Interviewer: Let's begin with the target, a DUF4926 domain-containing protein from Nocardia. The binder is a nanobody, a single antibody domain.
Target sequence, possibly one domain of the protein: MFHEFDSVRLKRELSADTHHSWPGIPTQHLPRGARGTVVMVYHDGDTTAYEVEFVSEDGATEALLTLTQDDLETD
Starting nanobody: QVQLQESGGGLVQAGGSLRLSCVASGRINSLDIMVWFRQAPGKERKFVAAIQNGRTRYAESVKGRFTISRDNAKNTVHLQMNSLKPEDTAVYYCHSYNIILREDYWGKGTQVTVSS

Predicted structure:
């Protein structure tokens, strides 16, 4: 279980050519192990999802994704 | 599998209003991203509006005129379109992104025609 502001990593790479980023936020290819920050935790019934922000080296948001525990590991 | 069906399109005069609906068959998690896109003839499909867990986002060209909403009980997403302009003429597509399966689903589209 992750909490707001936790640092997390992707368990697997995510392709830039899918529409899993929040619309209007550019989605780039994210490698396995890419680090992100949990910015919000969502609950719907038995499902817990995490809004995770991935930031480039210069501070720009590279992606803002809704992911599950199955996508993430502790940083 | 999710199937999406749009309705509510039609012919309307500039300045008028239309309300589009997108009914999903099959299970849609409230955390899934629901999006309206539109495509004019010979042009790229463009983002119009999105909703996820009550949060909304709009293309700049429709901000203030269009409102996306979701009725979870009816498994339906709406697009209220006010102050319509000829440039809003397009086929409007409903789109669903399933966050667990990482799968896209698309409706067949509904035509909106705005006459001057």
């Amino acid at each position: 279980m992750f909490h707001e502001f936790d640092s997390v990593r992707l368990k697997r790479e995510l392709s830039a050519d899918t529409h899993h980023s929040w619309p209007g936020i550019p989605t780039q290819h994210l490698p396995r192990g890419a680090r992100g920050t949990v910015v919000m935790v969502y609950h719907d019934g038995d499902t817990t999802a995490y809004e995770v922000e991935f930031v480039s080296e210069d501070g720009a948001t590279e992606a803002l994704l809704t992911l599950t525990q199955d996508d993430l590991e502790t940083d | 599998q999710v199937q999406l069906q749009e309705s509510g399109g039609g012919l309307v005069q500039a300045g008028g209003s239309l309300r589009l609906s997108c009914v999903a068959s099959g299970r849609i998690n409230s955390l899934d991203i629901m999006v309206w896109f539109r495509q004019a003839p010979g042009k790229e499909r463009k983002f119009v509006a999105a909703i996820q867990n009550g949060r909304t986002r709009y293309a700049e060209s429709v901000k203030g005129r269009f409102t996306i909403s979701r009725d979870n009980a009816k498994n339906t997403v709406h697009l209220q379109m006010n102050s319509l302009k000829p440039e809003d003429t397009a086929v409007y597509y409903c789109h669903s992104y399933n966050i667990i399966l990482r799968e896209d689903y698309w409706g067949k589209g509904t035509q909106v025609t705005v006459s001057s």
What is this target, and where is the site?

Designer: The name marks a domain of uncharacterized function, so the surface itself has to guide us. The site combines β-strands, including Y42, D44, E51 and T66, with a loop around H19, W22, P23 and I25. That offers aromatic and nonpolar surface, exposed backbone and some negative charge. Numbers run sequentially along each chain, so the nanobody's don't follow an antibody scheme. Everything here, structures and outcomes alike, is computed; no assay stands behind it. The starting nanobody has no predicted pose worth trusting.

Interviewer: The first design changes S30->N/R55->E/R57->D/R102->S, spread over all three binding loops, CDR1 to CDR3. Would predicted binding to the target suffer?

Designer: Yes, it is predicted to suffer, so the starting design stays the best so far. Neither version has a reliable pose, so contacts can't explain the drop. One possible factor is charge: three arginines go and two acids arrive, against a target rich in acidic residues.

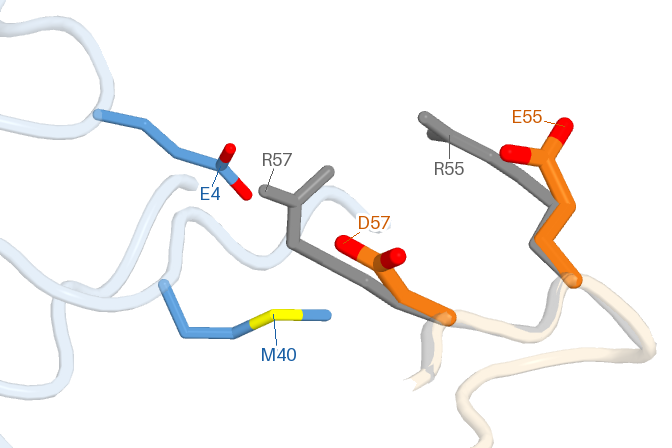
The binder's R55->E and R57->D near target residues E4 and M40, with the old binder laid onto the new pose; old side chains are gray, new ones orange and target residues blue. In every panel, a dashed line is a polar contact in that particular model; the description keeps to bonds found in a majority of the models.

Interviewer: Still on the starting design, N29->S in CDR1 and N53->I in CDR2: good idea or bad idea for binding?

Designer: Good idea; predicted affinity rises by a large margin, and this becomes the best design so far. There is now a credible pose. In it, the binder's S29 hydrogen-bonds to the target's D44, and I53 rests against the target's Y42. A small hydroxyl plausibly suits the acid, and a nonpolar side chain suits the aromatic ring. The mutations come together, so neither gets sole credit.

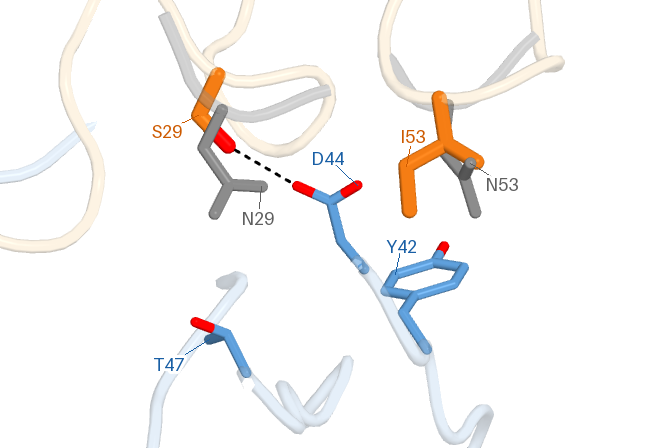
The binder's N29->S and N53->I beside target residues Y42, D44 and T47.

Interviewer: On that new best, I99->L in CDR3. Gain, loss or no change in predicted binding?

Designer: Loss, and a large one, so the mutation is dropped. I99 sits against the target's T66; with leucine, the model no longer gives a dependable pose. Both side chains are nonpolar and equal in size, so the likely issue is shape: leucine branches in a different place.

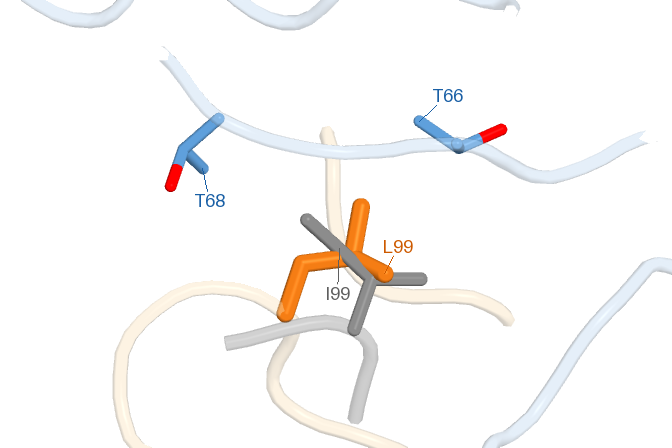
The binder's I99->L near target residues T66 and T68.

Interviewer: Next, I33->F/R57->N/I99->F/D104->E on the same best design so far. True or false: this strengthens predicted binding?

Designer: False; predicted binding gets much weaker, and the best design so far is unchanged. Beforehand, I33 and R57 both touch the target's W22 and P23, with R57 also hydrogen-bonding to P23's backbone. I99 meets T66, while D104 touches and hydrogen-bonds to H20. Afterwards no pose is reliable. Phenylalanine may be too bulky at 99, but four mutations at once leave the cause open.

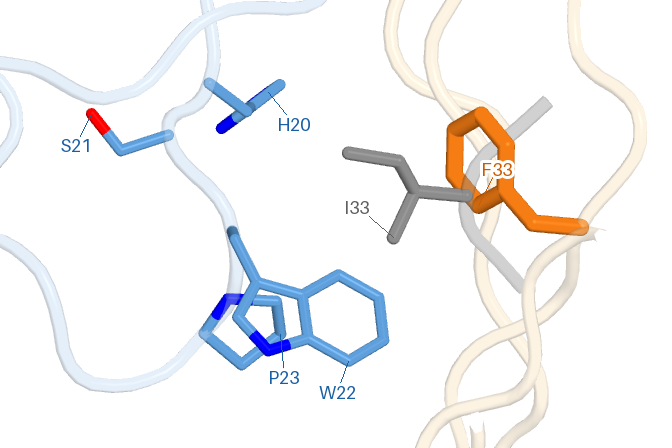
The binder's I33->F near target residues H20, S21, W22 and P23, with the variant laid onto the earlier design's pose.

Interviewer: A50->V in CDR2 with H95->S in CDR3: does the pair help or hurt?

Designer: It hurts, badly, in the predictions, and it isn't kept. A50 lies against the target's W22 and P23, whereas H95 has only marginal contact with H20. The trusted pose disappears. Valine is larger than alanine and may crowd that spot, though the pair doesn't show which mutation matters.

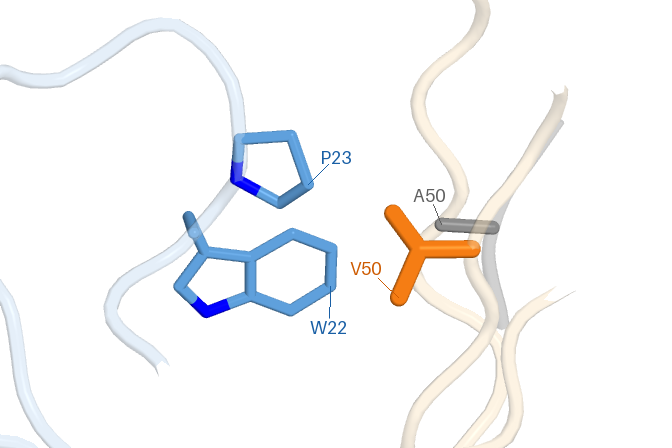
The binder's A50->V beside target residues W22 and P23.

Interviewer: Now S30->I/Q52->R/I53->E/I99->P. If these were made together, would predicted binding suffer?

Designer: No, it is predicted to improve clearly, and this is the new best design so far. S30's hydrogen bond to the target's D44 gives way to side-chain contact from I30. Q52 touches W22 and hydrogen-bonds to T66; R52 keeps both, adds contact and a hydrogen bond with Y42, and forms a salt bridge with E51. E53 still touches Y42, and P99 still touches T66.

Elsewhere, V35 reaches P23, framework residue F47 reaches G24, and R55 reaches M40. L31 loses T47, and R57 loses P23. The likeliest help is R52's positive charge facing an acid, but the four aren't separated.

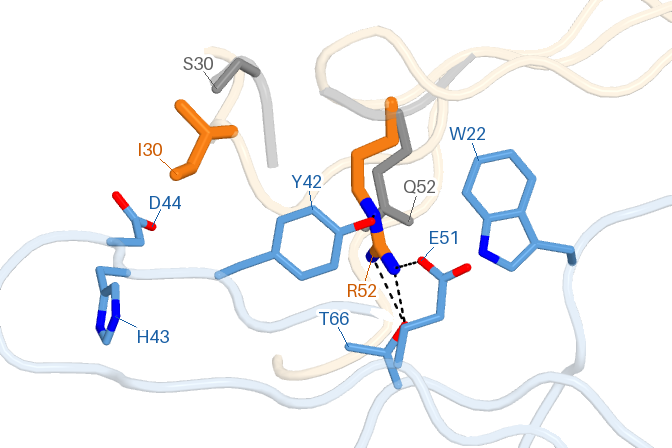
The binder's S30->I and Q52->R among target residues W22, Y42, H43, D44, E51 and T66, with the old binder laid onto the new pose.

Interviewer: On that design, L31->E/V35->I, both in CDR1: good idea or bad?

Designer: Bad idea; predicted binding drops sharply, and the mutations are discarded. L31 touches the target's Y42, D44 and A49, and V35 touches P23. Neither contact can be assigned afterwards, because the pose is lost. Glutamate would put negative charge near D44, a plausible source of repulsion, but V35->I changes too.

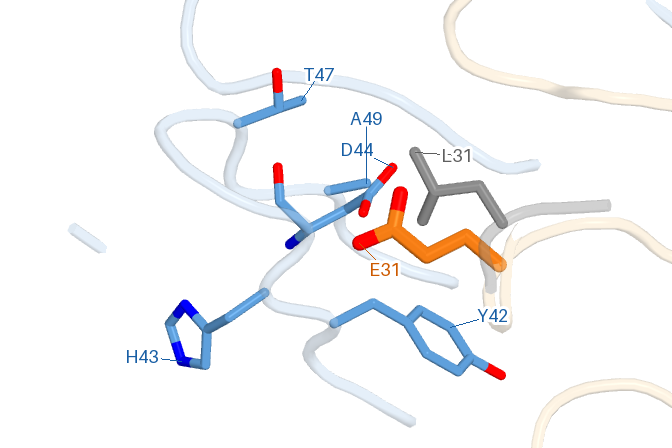
The binder's L31->E near target residues Y42, H43, D44, T47 and A49, with the variant laid onto the earlier design's pose.

Interviewer: Then L31->D alone. Gain, loss or no change?

Designer: A large predicted loss, so L31 stays. It holds the same place against Y42, D44 and A49, and aspartate leaves no dependable pose. Here the mutation stands by itself, so the cost belongs to it. Again, an acid next to the target's D44 is a reasonable explanation.

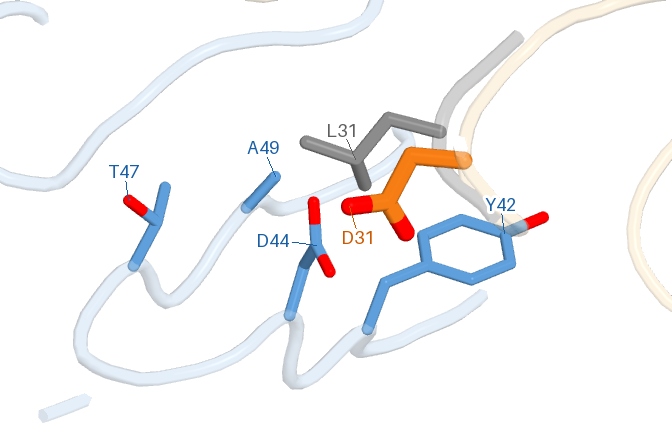
The binder's L31->D near target residues Y42, D44, T47 and A49, with the variant laid onto the earlier design's pose.

Interviewer: I30->S/E53->P/P99->L/I100->L, touching all three loops. True or false: predicted binding improves?

Designer: False; it becomes much weaker, and the best design so far stands. This time the pose survives. I30's contact with D44 becomes a hydrogen bond from S30 to H43's backbone, and P53 only grazes Y42. L99 still meets T66, but L100 touches T47 instead of A49 and T66. R52 loses its hydrogen bond to Y42, R55 its contact with M40, and R102 its hydrogen bond to H19. That broad loosening fits the result, without singling out a mutation.

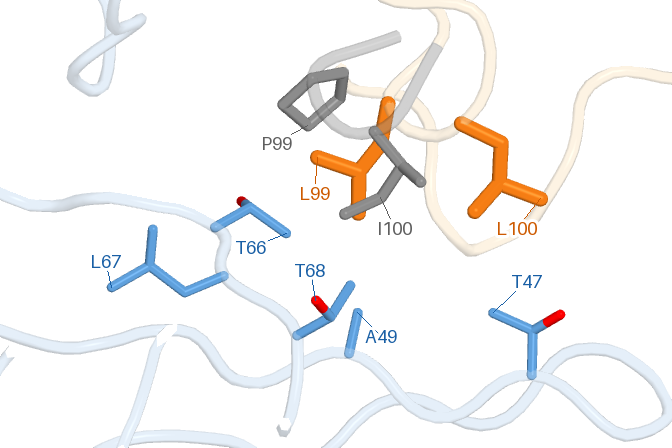
The binder's P99->L and I100->L near target residues T47, A49, T66, L67 and T68.

Interviewer: I30->M/L31->S/I33->M in CDR1, plus R52->P in CDR2. Help or hurt?

Designer: Predicted to hurt, by a lot, so none is kept. I30 touches D44; L31 touches Y42, D44 and A49; I33 touches W22 and P23. R52 touches W22 and Y42, hydrogen-bonds to Y42 and T66, and pairs with E51. No trustworthy pose remains. Proline can't replace arginine's charge, which may contribute, but the four changes are tangled together.

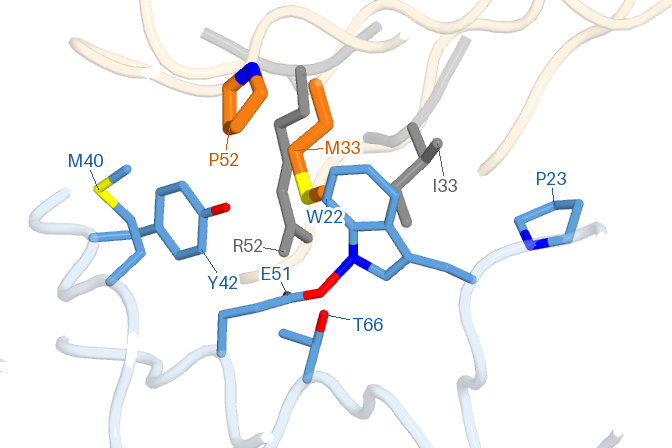
The binder's I33->M and R52->P near target residues W22, P23, M40, Y42, E51 and T66.

Interviewer: What about R52->V alone: would predicted binding suffer?

Designer: Yes, severely, and R52 remains. Its contacts with W22 and Y42, hydrogen bonds to Y42 and T66, and salt bridge with E51 are all in the reference pose; the valine version has no reliable one. Valine is nonpolar and uncharged, so it can't supply that salt bridge. As a single mutation, this ties the loss to position 52.

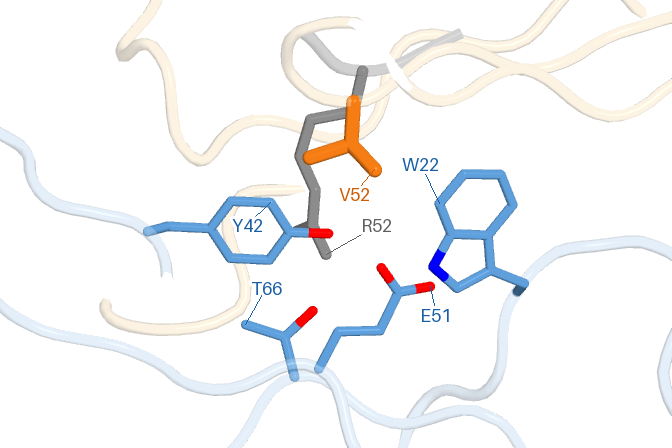
The binder's R52->V near target residues W22, Y42, E51 and T66.

Interviewer: L31->D/R52->L/R57->T/R102->G, again on the best design so far: good or bad for binding?

Designer: Bad; the predicted drop is large, and the design is rejected. It disturbs L31 at Y42, D44 and A49; R52 at W22, Y42, E51 and T66; and R57 at W22 and I25. It also replaces R102, which touches H19 and hydrogen-bonds to H19 and T18's backbone. The pose is no longer credible. L31->D is already costly alone, and leucine at 52 lacks the charge to pair with E51. The shares of the other two stay unknown.

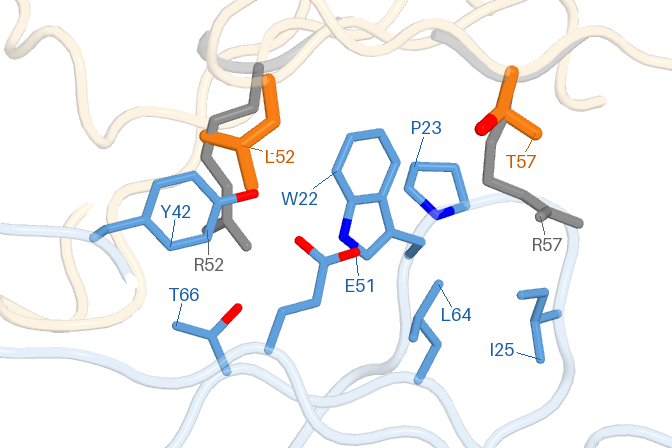
The binder's R52->L and R57->T near target residues W22, P23, I25, Y42, E51, L64 and T66, with the variant laid onto the earlier design's pose.

Interviewer: I33->V with R57->L. Gain, loss or no change?

Designer: Loss, again large by prediction, so both revert. V33 keeps W22 but loses P23, perhaps because valine is smaller. L57 keeps R57's contacts with W22 and I25. Farther away, E53 loses Y42, R55 loses M40, and R102 loses its side-chain contact with H19. The pair can't be split.

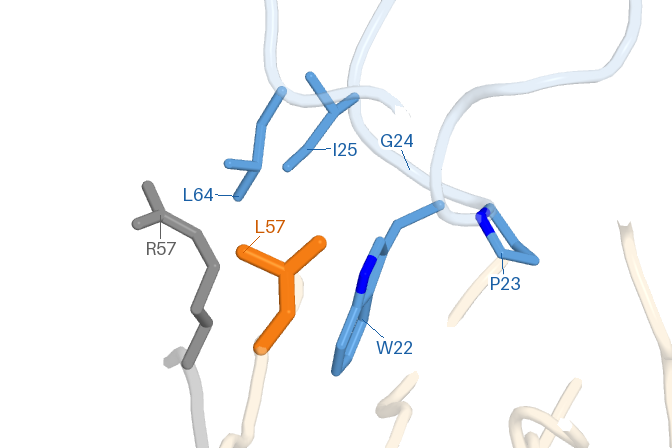
The binder's R57->L near target residues W22, P23, G24, I25 and L64.

Interviewer: R102->S by itself, in CDR3. True or false: it strengthens predicted binding?

Designer: False; predicted binding is essentially unchanged, and the best design so far keeps R102. Serine still touches the target's H19 but gives up the hydrogen bonds to H19 and T18's backbone. Those polar contacts seem to add little here.

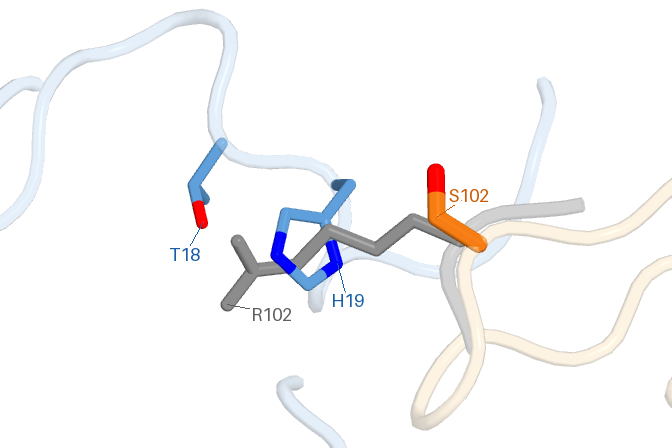
The binder's R102->S beside target residues T18 and H19.

Interviewer: R57->N alone, in CDR2: help or hurt?

Designer: It helps, clearly, in the predictions, and becomes the best design so far. R57 touches W22 and I25. N57 keeps I25, gives up W22, and hydrogen-bonds to the backbone of P23 and G24. R55 trades M40 for L64, while R102 loses its hydrogen bond to H19. A short, polar amide plausibly suits that exposed backbone.

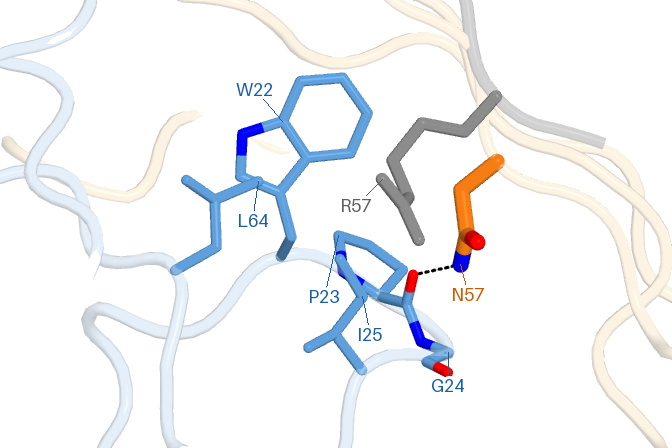
The binder's R57->N near target residues W22, P23, G24, I25 and L64.

Interviewer: With N57 in place, L31->Y/R102->S. Would predicted binding suffer?

Designer: Yes, greatly, so neither is carried forward. Yet Y31 keeps Y42, D44 and A49, adds T47, and hydrogen-bonds to the backbone of D44 and T47. S102 still touches H19, and I30 gains H43. The listed loss is S29's hydrogen bond to D44. Those contacts don't explain so large a drop. Tyrosine's extra bulk may be awkward; R102->S is neutral alone in an earlier design, but this pair doesn't isolate the cause.

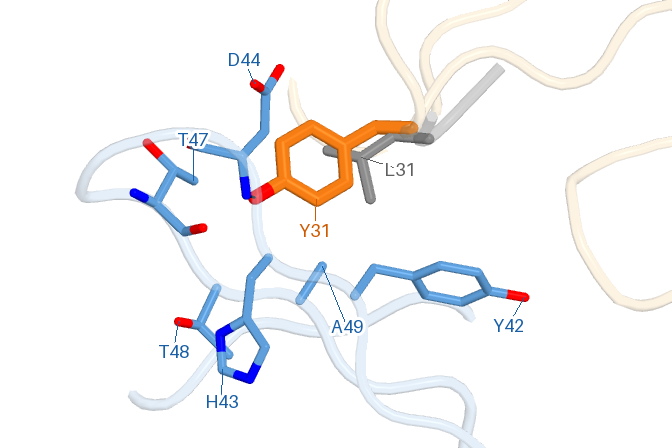
The binder's L31->Y near target residues Y42, H43, D44, T47, T48 and A49.

Interviewer: I33->F, now as a single mutation on the N57 design: good idea or bad?

Designer: Good idea; predicted affinity rises clearly, making this the best design so far. F33 stays against W22 and P23, A50 gains contact with P23, and R55 loses L64. An aromatic ring probably offers a broader face to that tryptophan and proline. The earlier group containing I33->F fares badly, but it also changes other positions.

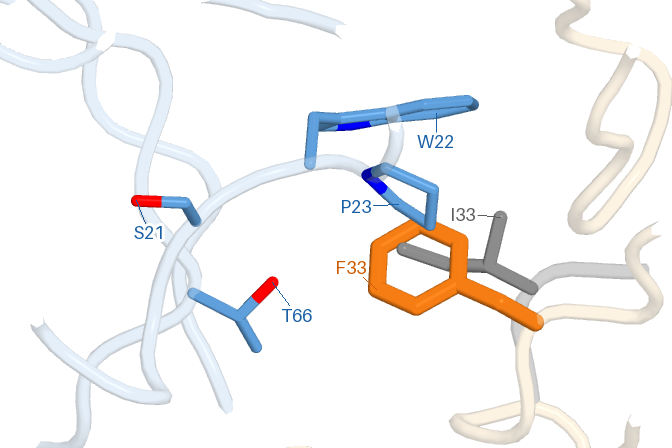
The binder's I33->F near target residues S21, W22, P23 and T66.

Interviewer: And R52->S on this F33 design: gain, loss or no change?

Designer: A large predicted loss, so R52 stays. It touches W22, Y42 and T66, hydrogen-bonds to Y42 and T66, and pairs with E51. S52 keeps only W22, and N57 loses I25. Serine is short and uncharged, so losing the salt bridge is a likely part of the cost.

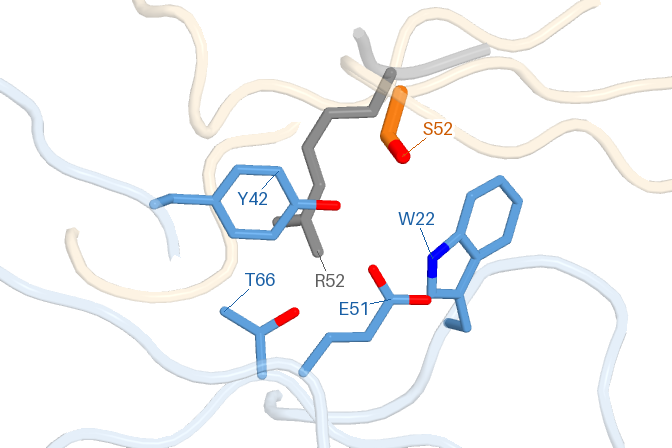
The binder's R52->S near target residues W22, Y42, E51 and T66.

Interviewer: Which design finishes as the overall best?

Designer: The one with F33, R52 and N57. Against the starting nanobody it carries N29->S, S30->I, I33->F, Q52->R, N53->E, R57->N and I99->P, and it is predicted to bind far better.
Final nanobody: QVQLQESGGGLVQAGGSLRLSCVASGRISILDFMVWFRQAPGKERKFVAAIREGRTNYAESVKGRFTISRDNAKNTVHLQMNSLKPEDTAVYYCHSYNPILREDYWGKGTQVTVSS

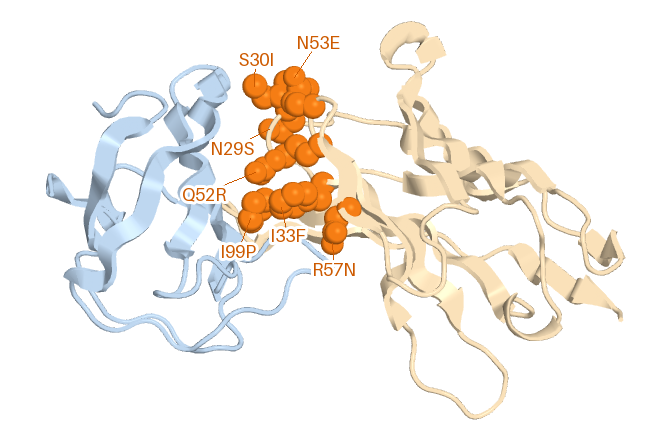
The whole final complex, with the target pale blue, the binder pale orange and the side chains that differ from the start shown as orange spheres.

Interviewer: So what does this target want from a binder?

Designer: The predictions favor arginine at 52, facing E51, Y42 and T66. Valine or serine there is costly alone, and proline and leucine fail in groups. They also favor leucine at 31, against Y42, D44 and A49. Avoid aspartate there; glutamate, serine and tyrosine also appear in failing groups.

At the W22 and P23 patch, phenylalanine at 33 is favored, with small A50 beside it. Asparagine at 57 suits the neighboring backbone. Near T66, proline at 99 belongs to a successful group, while leucine in place of isoleucine is harmful alone. I100 adds nonpolar contact with A49, T66 and T68, though its own importance isn't isolated.

S29 and I30 meet D44, and E53 meets Y42, but their separate contributions are uncertain. Position 102 looks tolerant of serine when changed alone. Above all, more contacts don't guarantee a better prediction, as the tyrosine design shows. The safest reading is to keep the positive charge facing E51, keep acids away from D44 at position 31, and match side-chain shape around W22, P23 and T66.